Q: The target is the transcriptional regulatory protein OmpR from Anatilimnocola aggregata: MTLNVIRLLHVEDDRIQQAWIARQLATMHDYRFETARAASEDEAIRLFIAGSFELVILDFNLTQGNGVNCLSRIRQYDSLVPIIAVSGTATNEIAALLITAGADDYLAKQALDSRILSQSVRNVLTRAQAFQSRFAALRN

The starting design is a 67-residue minibinder: LTPEEREAKRFIKGMRDPAALTAFPQVYYEAEDSGDWSLENLRRLLRERGFSEEEVRHMAIAIRLLR

Predicted starting complex, target first:
């Protein structure tokens, strides 16, 4: 296993958006992303159970399934994996709903660019790594 | 560690509830972002999430220990 490899589950049914996210992540030289892609809630859960992931990027607006339900289902299996929710509908109510359901960050598609994505990914990965180390030590 | 802190550590060591395990980092991050690590604030955030008073007492102390 190479250093700084991040196994990403990307839940997104829009192929143009999937490709755009993949291109932005490829420019982040401090990580190497190995992406599993899911186009639906059920596919996302099947992949999550079958695999091992350090990051989830989840599109709230899935045509097949429900982004909040998908998030809640992932949290039944892994309470600590960082999850970034992405939404085309940017309201404080939706952001609060996603954070309450267990998302670590929320990004509005309308304002999303390479810098915002990179910063969110770095922030959630760094925070999760630091927290998980301390939390594991507390529990041992 | 104080007796209460040791008790809180024991509680967290045995904690298996997915809702509690999800809420624990969320409340930790909220306290970090606000700078308010008081037990009053931590307990409030945990009560808002619907945890029992036993859970609230131990989780709040444990979150503060991680600070």
């Amino acid at each position: 296993m190479t250093l700084n490899v991040i196994r990403l589950l990307h839940v997104e049914d829009d192929r143009i958006q999937q490709a755009w996210i993949a291109r932005q992540l490829a420019t982040m030289h401090d990580y190497r992303f190995e992406t599993a892609r899911a186009a639906s809630e059920d596919e996302a859960i099947r992949l999550f159970i079958a695999g091992s992931f350090e990051l989830v990027i989840l599109d709230f607006n899935l045509t097949q399934g429900n982004g909040v339900n998908c998030l809640s289902r992932i949290r039944q299996y892994d309470s600590l994996v960082p999850i970034i929710a992405v939404s085309g509908t940017a309201t404080n109510e939706i952001a609060a709903l996603l954070i309450t359901a267990g998302a670590d960050d929320y990004l509005a598609k309308q304002a999303l660019d390479s810098r915002i994505l990179s910063q969110s990914v770095r922030n959630v990965l760094t925070r999760a790594q630091a927290f998980q180390s301390r939390f594991a030590a507390l529990r041992n | 560690l104080t007796p209460e802190e040791r008790e809180a550590k024991r509680f967290i060591k045995g904690m298996r509830d997915p809702a509690a395990l999800t809420a624990f980092p969320q409340v930790y991050y909220e306290a970090e972002d606000s700078g308010d690590w008081s037990l009053e604030n931590l307990r409030r955030l945990l009560r808002e999430r619907g945890f029992s008073e036993e859970e609230v007492r131990h989780m709040a102390i444990a979150i503060r220990l991680l600070r």

How does it sit?

A: All structures and binding effects here come from computation, not measurement. Binder helix 2 lies across target L80, F131 and F135, and its E32 and D33 form salt bridges with target R127. Helices 1 and 4 meet the target around F135 and L138.

Q: Binder L21, in helix 2, rests on target F135. What happens to binding with L21I?

A: It likely goes down. I21 turns to target S79 and L80, while binder Q26 loses a hydrogen bond and L66 leaves target F135. The branched side chain may shift how the helix sits.

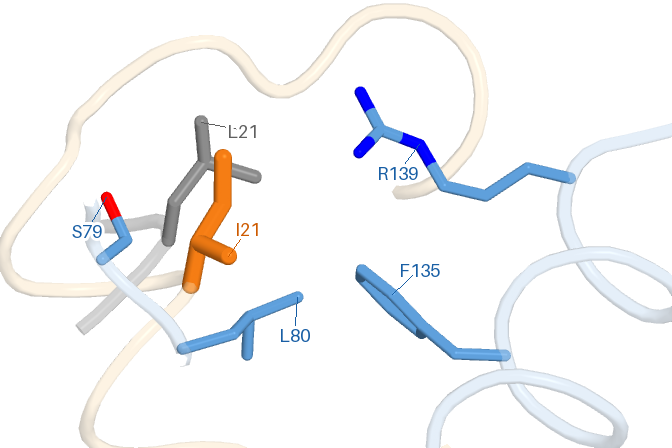
L21I near target S79, L80 and F135, with the old side chain gray, the new one orange and target residues blue. Each close-up shows one of several predicted models, with close polar atoms joined by dashes; the text counts only contacts that most of the models share.

Q: Binder K9, in helix 1, touches target L138, and Q26, in helix 2, hydrogen-bonds to target I99's backbone. Would K9R/Q26D be a step backward?

A: Yes, predicted binding worsens sharply, and no reliable pose emerges. Aspartate cannot donate glutamine's hydrogen bond, but either swap could be responsible.

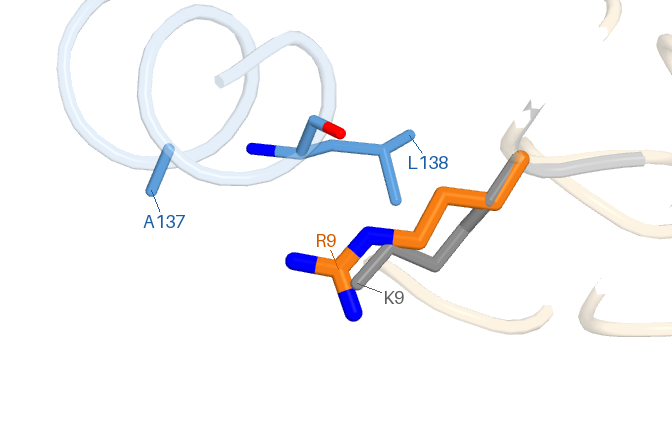
K9R laid onto the earlier pose, beside target A137 and L138.

Q: Binder L66, in helix 4, nestles among target F131, R134, F135 and L138, and L21 also meets F135. Is binding preserved, improved or reduced following L21F/L66K?

A: Greatly reduced, in the prediction, with no clear placement. Burying a charge at 66 is a plausible cause, though the bulkier F21 may contribute.

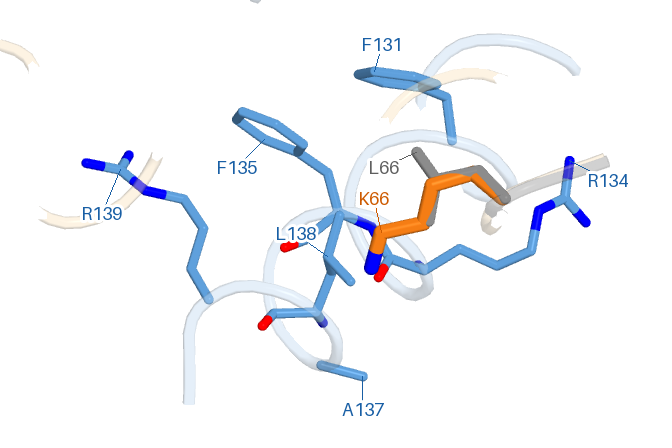
L66K laid onto the earlier pose, among target F131, R134, F135 and L138.

Q: Binder I12, in helix 1, touches target F135 and R139, with a backbone hydrogen bond to the latter. What does I12M do?

A: Binding likely stays put. Methionine keeps that bond and lies against target F135 and L138, apparently an even trade.

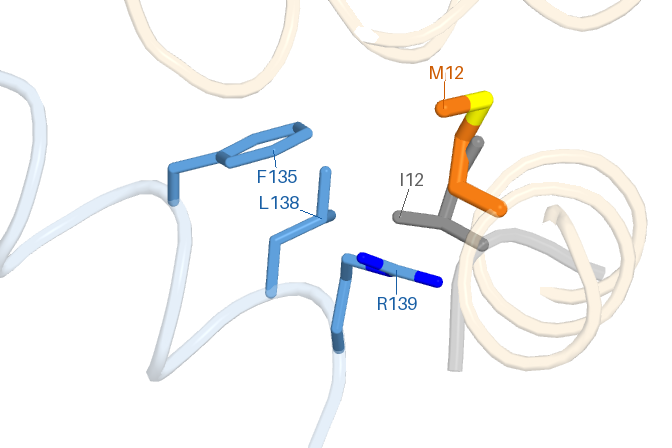
I12M beside target F135, L138 and R139.

Q: Would a smaller side chain there, I12V, be a setback?

A: No, more like standing still in predicted binding. Valine keeps isoleucine's contacts, suggesting some freedom in hydrophobic size. Neither swap at 12 is kept.

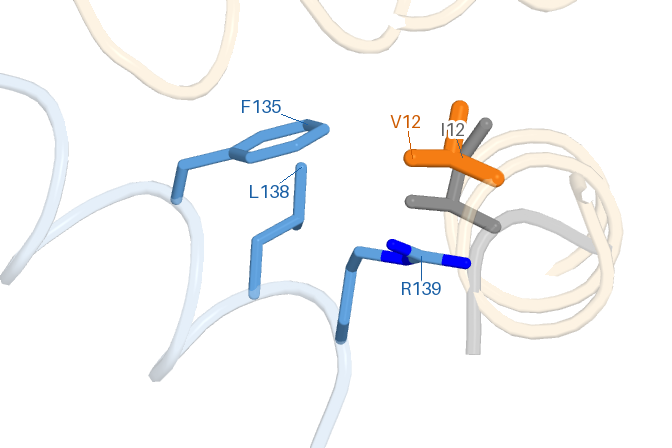
I12V beside target F135, L138 and R139.

Q: Binder Y29, in helix 2, lies against target R127 and F131 and hydrogen-bonds to R127's backbone. How does binding fare with Y29D?

A: It is predicted to fall steeply, leaving the pose uncertain. Aspartate is probably too short and polar to replace the ring.

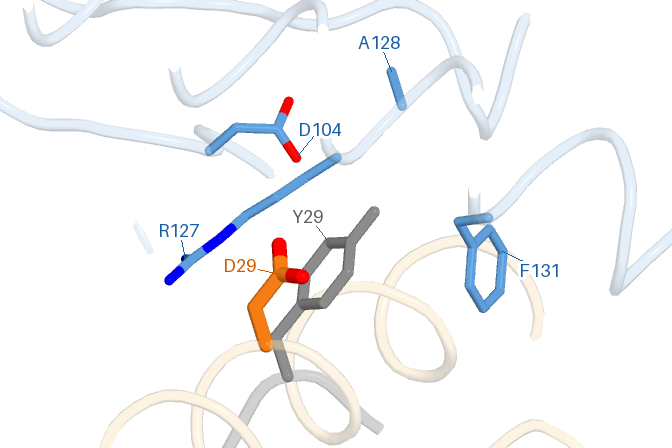
Y29D near target D104, R127 and F131.

Q: Binder E40, in helix 3, has no lasting target contact. What happens with E40A?

A: Binding likely stays level, presumably because alanine is also away from the interface. Binder K13 gains a backbone hydrogen bond to target R139, but the swap is not kept.

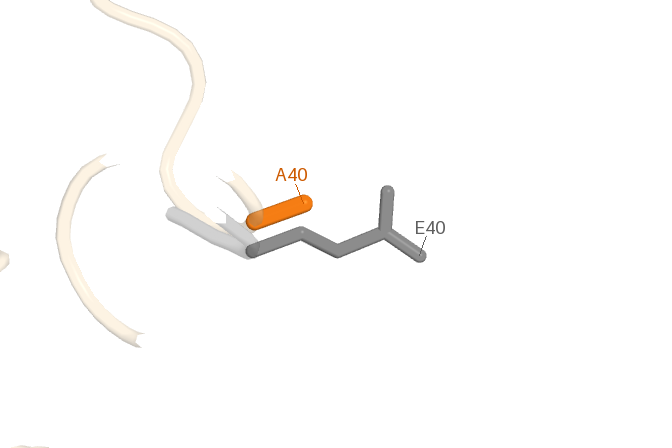
E40A, with no target residue close enough to draw.

Q: Binder K13, in helix 1, leans on target R139. Would K13Y be a step backward?

A: Yes, modelled binding worsens greatly, and the binder finds no convincing pose. The original contact does not explain so large a loss.

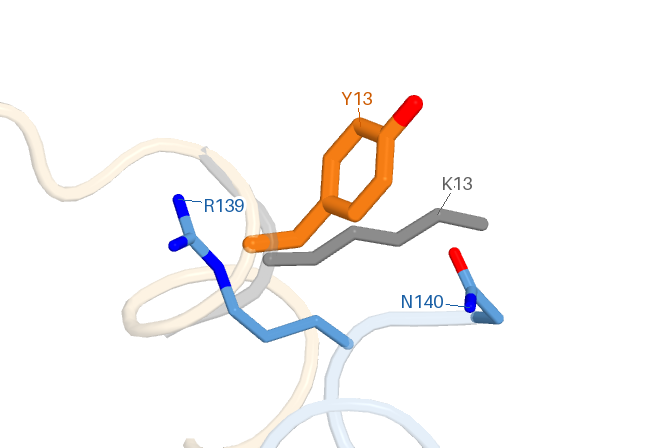
K13Y beside target R139 and N140.

Q: Binder E32 pairs with target R127. Is binding preserved, improved or reduced following E32R?

A: Much reduced, by prediction, with no dependable pose. Reversing the charge probably turns attraction into repulsion.

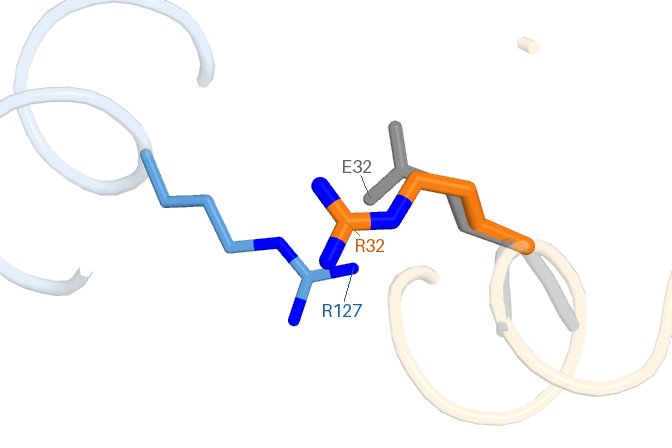
E32R laid onto the earlier pose, beside target R127.

Q: Binder F24, in helix 2, sits against target F131 and F135. What happens with F24K?

A: Binding likely drops a long way, and the placement is unresolved. A charged lysine seems a poor partner for those aromatic rings.

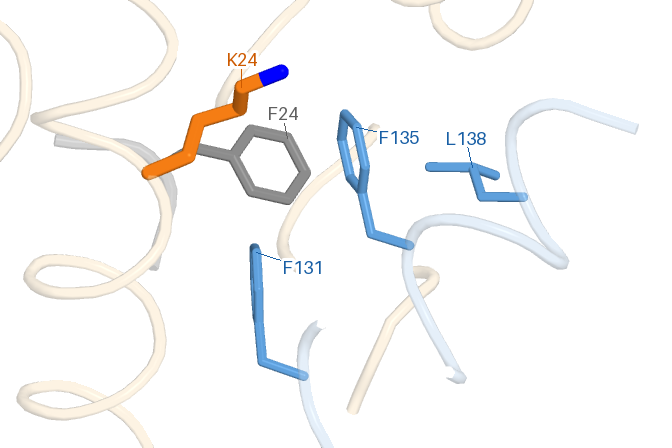
F24K near target F131, F135 and L138.

Q: Binder Y29 and E32 both engage target R127. Would Y29R/E32F set the binder back?

A: Yes, expected binding worsens. F32 touches target R127 without a salt bridge. R29 moves to target S79, L80 and G102, pairing with D104 near the positive R75. Binder Q26 and Y28 lose hydrogen bonds, so the losses may outweigh the new pairing. The start remains the best design so far.

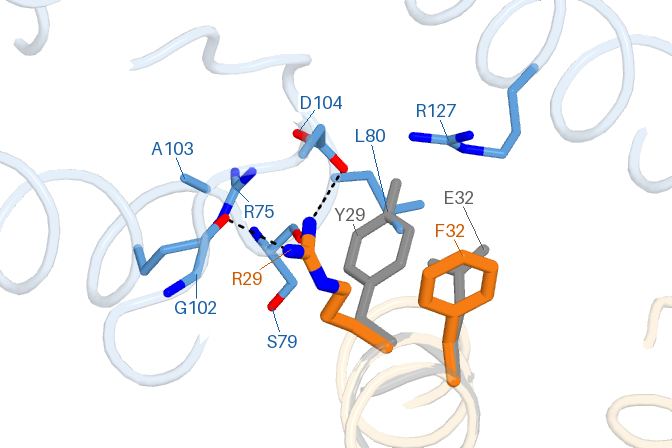
Y29R/E32F near target R75, D104 and R127, with the old binder laid onto the new pose.

Q: Binder P25, in helix 2, touches target L80 and F131. Is binding preserved, improved or reduced following P25K?

A: Greatly improved, in the prediction, making this the best design so far. Lysine keeps both contacts, hydrogen-bonds to target S79's backbone and forms a salt bridge with D104. Binder P18 and L21 also gain contact with S79. The long side chain seems to preserve packing while delivering a charge whose benefit outweighs repulsion from target R75.

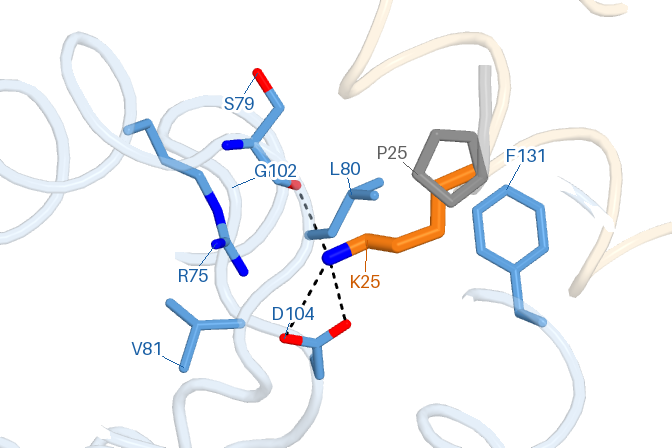
P25K among target R75, S79, L80, D104 and F131.

Q: Binder A62, in helix 4, only grazes target L138. With K25 carried forward, what does A62T do?

A: Binding likely goes down. Threonine presses against L138, but binder L65 loses that contact and I12 stops packing against target R139. The added bulk may displace useful neighbours.

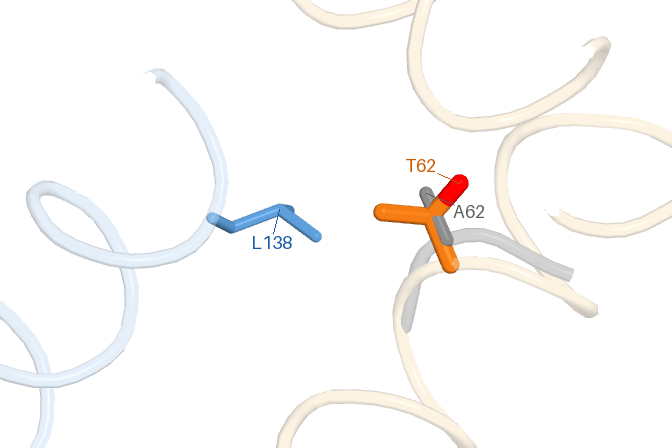
A62T beside target L138.

Q: Binder I12 touches target F135 and R139, and K25 pairs with target D104. Would I12V/K25R be a step backward?

A: No, predicted binding stands still. Valine retains the packing and arginine reproduces lysine's contacts, suggesting either long, positive side chain serves at 25. The pair is not kept.

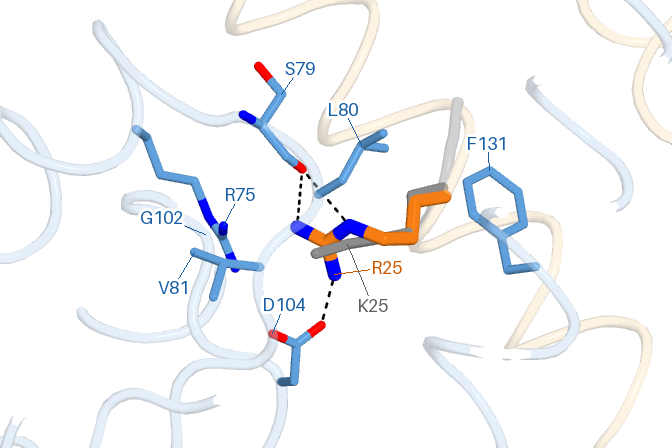
K25R among target R75, S79, L80, D104 and F131.

Q: Binder M15, in a loop, bonds through its backbone to target R139, while L21 now touches target S79 and F135. How does binding fare with M15L/L21I?

A: It is predicted to improve, and both swaps join the best design so far. L15 keeps the backbone bond, and I21 adds target L80 while holding F135. Binder T22 gains a hydrogen bond to target S79's backbone, and K25 shifts its own to L80's. L21I alone lost F135 earlier, so K25 or L15 may help it fit, but neither new swap can take sole credit.

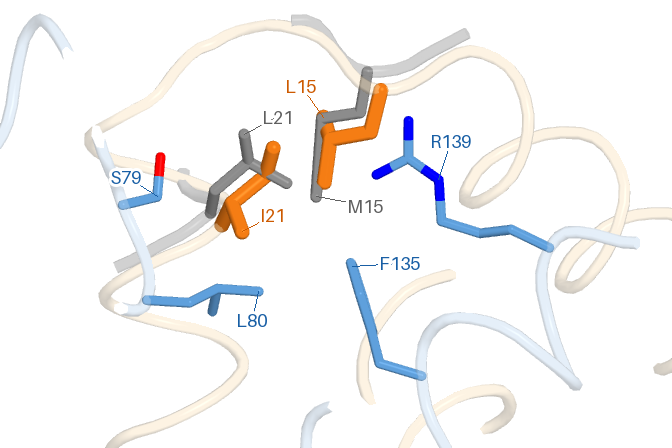
M15L/L21I near target S79, L80, F135 and R139.

Q: Binder K9 rests on target L138, and I12 on target F135 and R139. What happens with K9F/I12R?

A: Binding likely falls sharply. F9 makes no stable contact, while R12 hydrogen-bonds to the backbones of target L138 and R139 but leaves F135. Lost hydrophobic packing may matter, although the two swaps' effects cannot be separated.

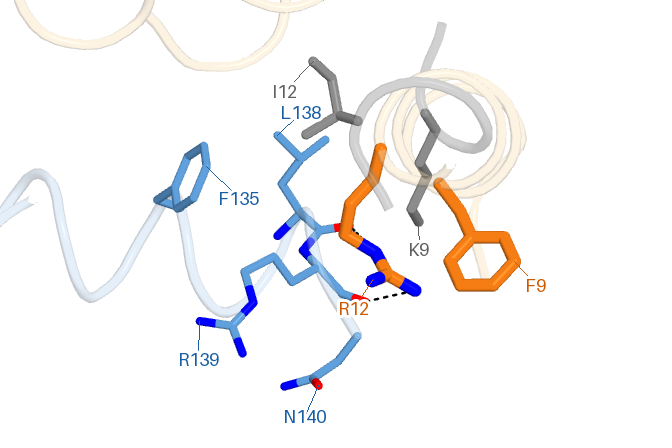
K9F/I12R near target F135, L138 and R139.

Q: Binder Q26 hydrogen-bonds to target I99's backbone. Would Q26V be a setback?

A: No, computed binding is about the same, and Q26 stays. Valine only brushes target I99, T100 and G102, but binder R49 gains a hydrogen bond to T100's backbone, which may compensate.

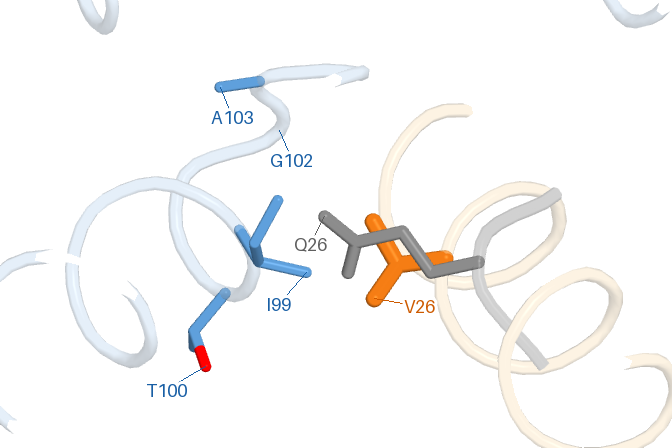
Q26V near target I99, T100 and G102.

Q: Binder L66 sits among target F131, R134, F135 and L138. Is binding preserved, improved or reduced following L66F?

A: Heavily reduced, by prediction. Phenylalanine keeps those neighbours and adds a backbone hydrogen bond to R134, but binder L65 leaves target L138 and Y29's backbone loses its bond to target R127. The ring may be too bulky for the surrounding fit.

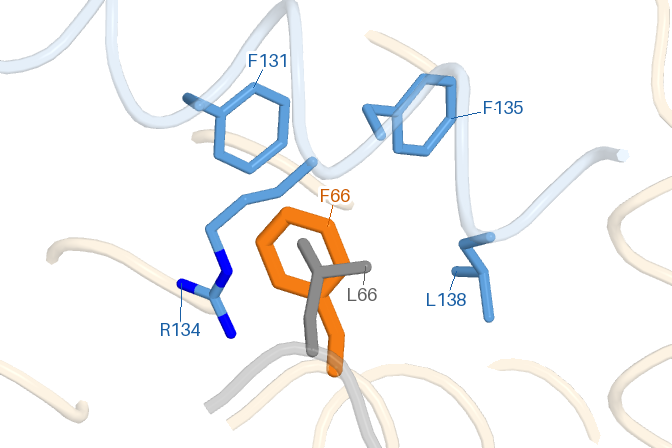
L66F among target F131, R134, F135 and L138.

Q: Binder F24 contacts target F131 and F135, and E32 pairs with target R127. What happens with F24M/E32K?

A: Binding likely goes down. M24 holds F135 but loses F131, and K32 finds no lasting partner. Thinner packing and the missing salt bridge could both contribute.

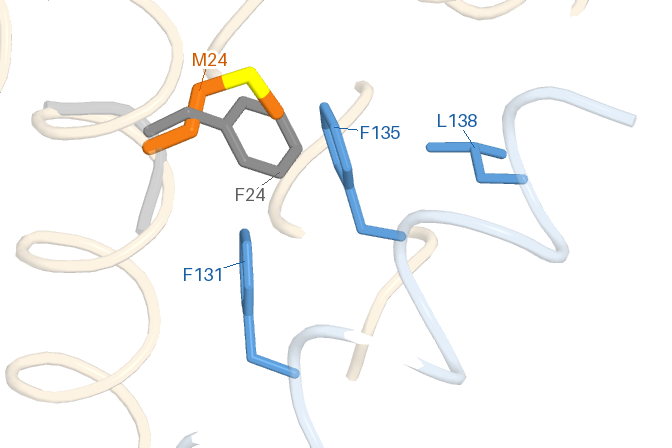
F24M near target F131, F135 and L138.

Q: Which design comes out best overall?

A: The one carrying M15L/L21I/P25K, which has a confidently modelled interface and is predicted to bind far better than the start: LTPEEREAKRFIKGLRDPAAITAFKQVYYEAEDSGDWSLENLRRLLRERGFSEEEVRHMAIAIRLLR

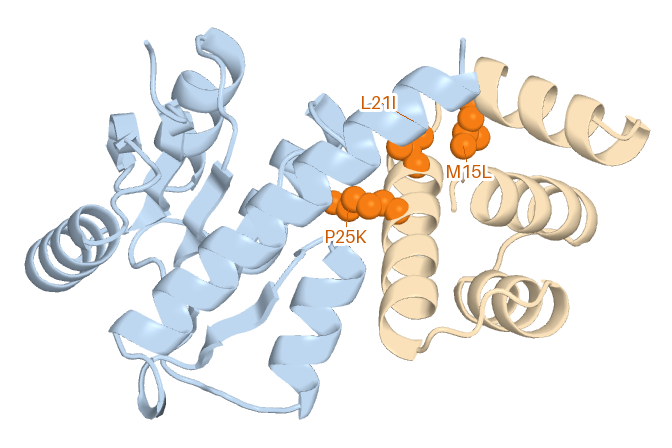
The final complex, with the target pale blue, the binder pale orange and the M15L/L21I/P25K side chains as orange spheres.

Q: What does this target want from a binder?

A: The predictions favor hydrophobic cover over target F131, F135 and L138: aromatic rings at binder 24 and 29, leucine at 66, and isoleucine, valine or methionine at 12. The clearest gain comes from a long, positive side chain at binder 25 reaching target D104, and with lysine there, L15 and I21 together help further. An acidic residue at binder 32 suits target R127, while 26 and 40 tolerate the valine and alanine tried.

They argue against charges at binder 24 and 29, and probably at 12 and 66. They also disfavor a positive residue at 32, tyrosine at 13, and extra bulk at 62 or 66.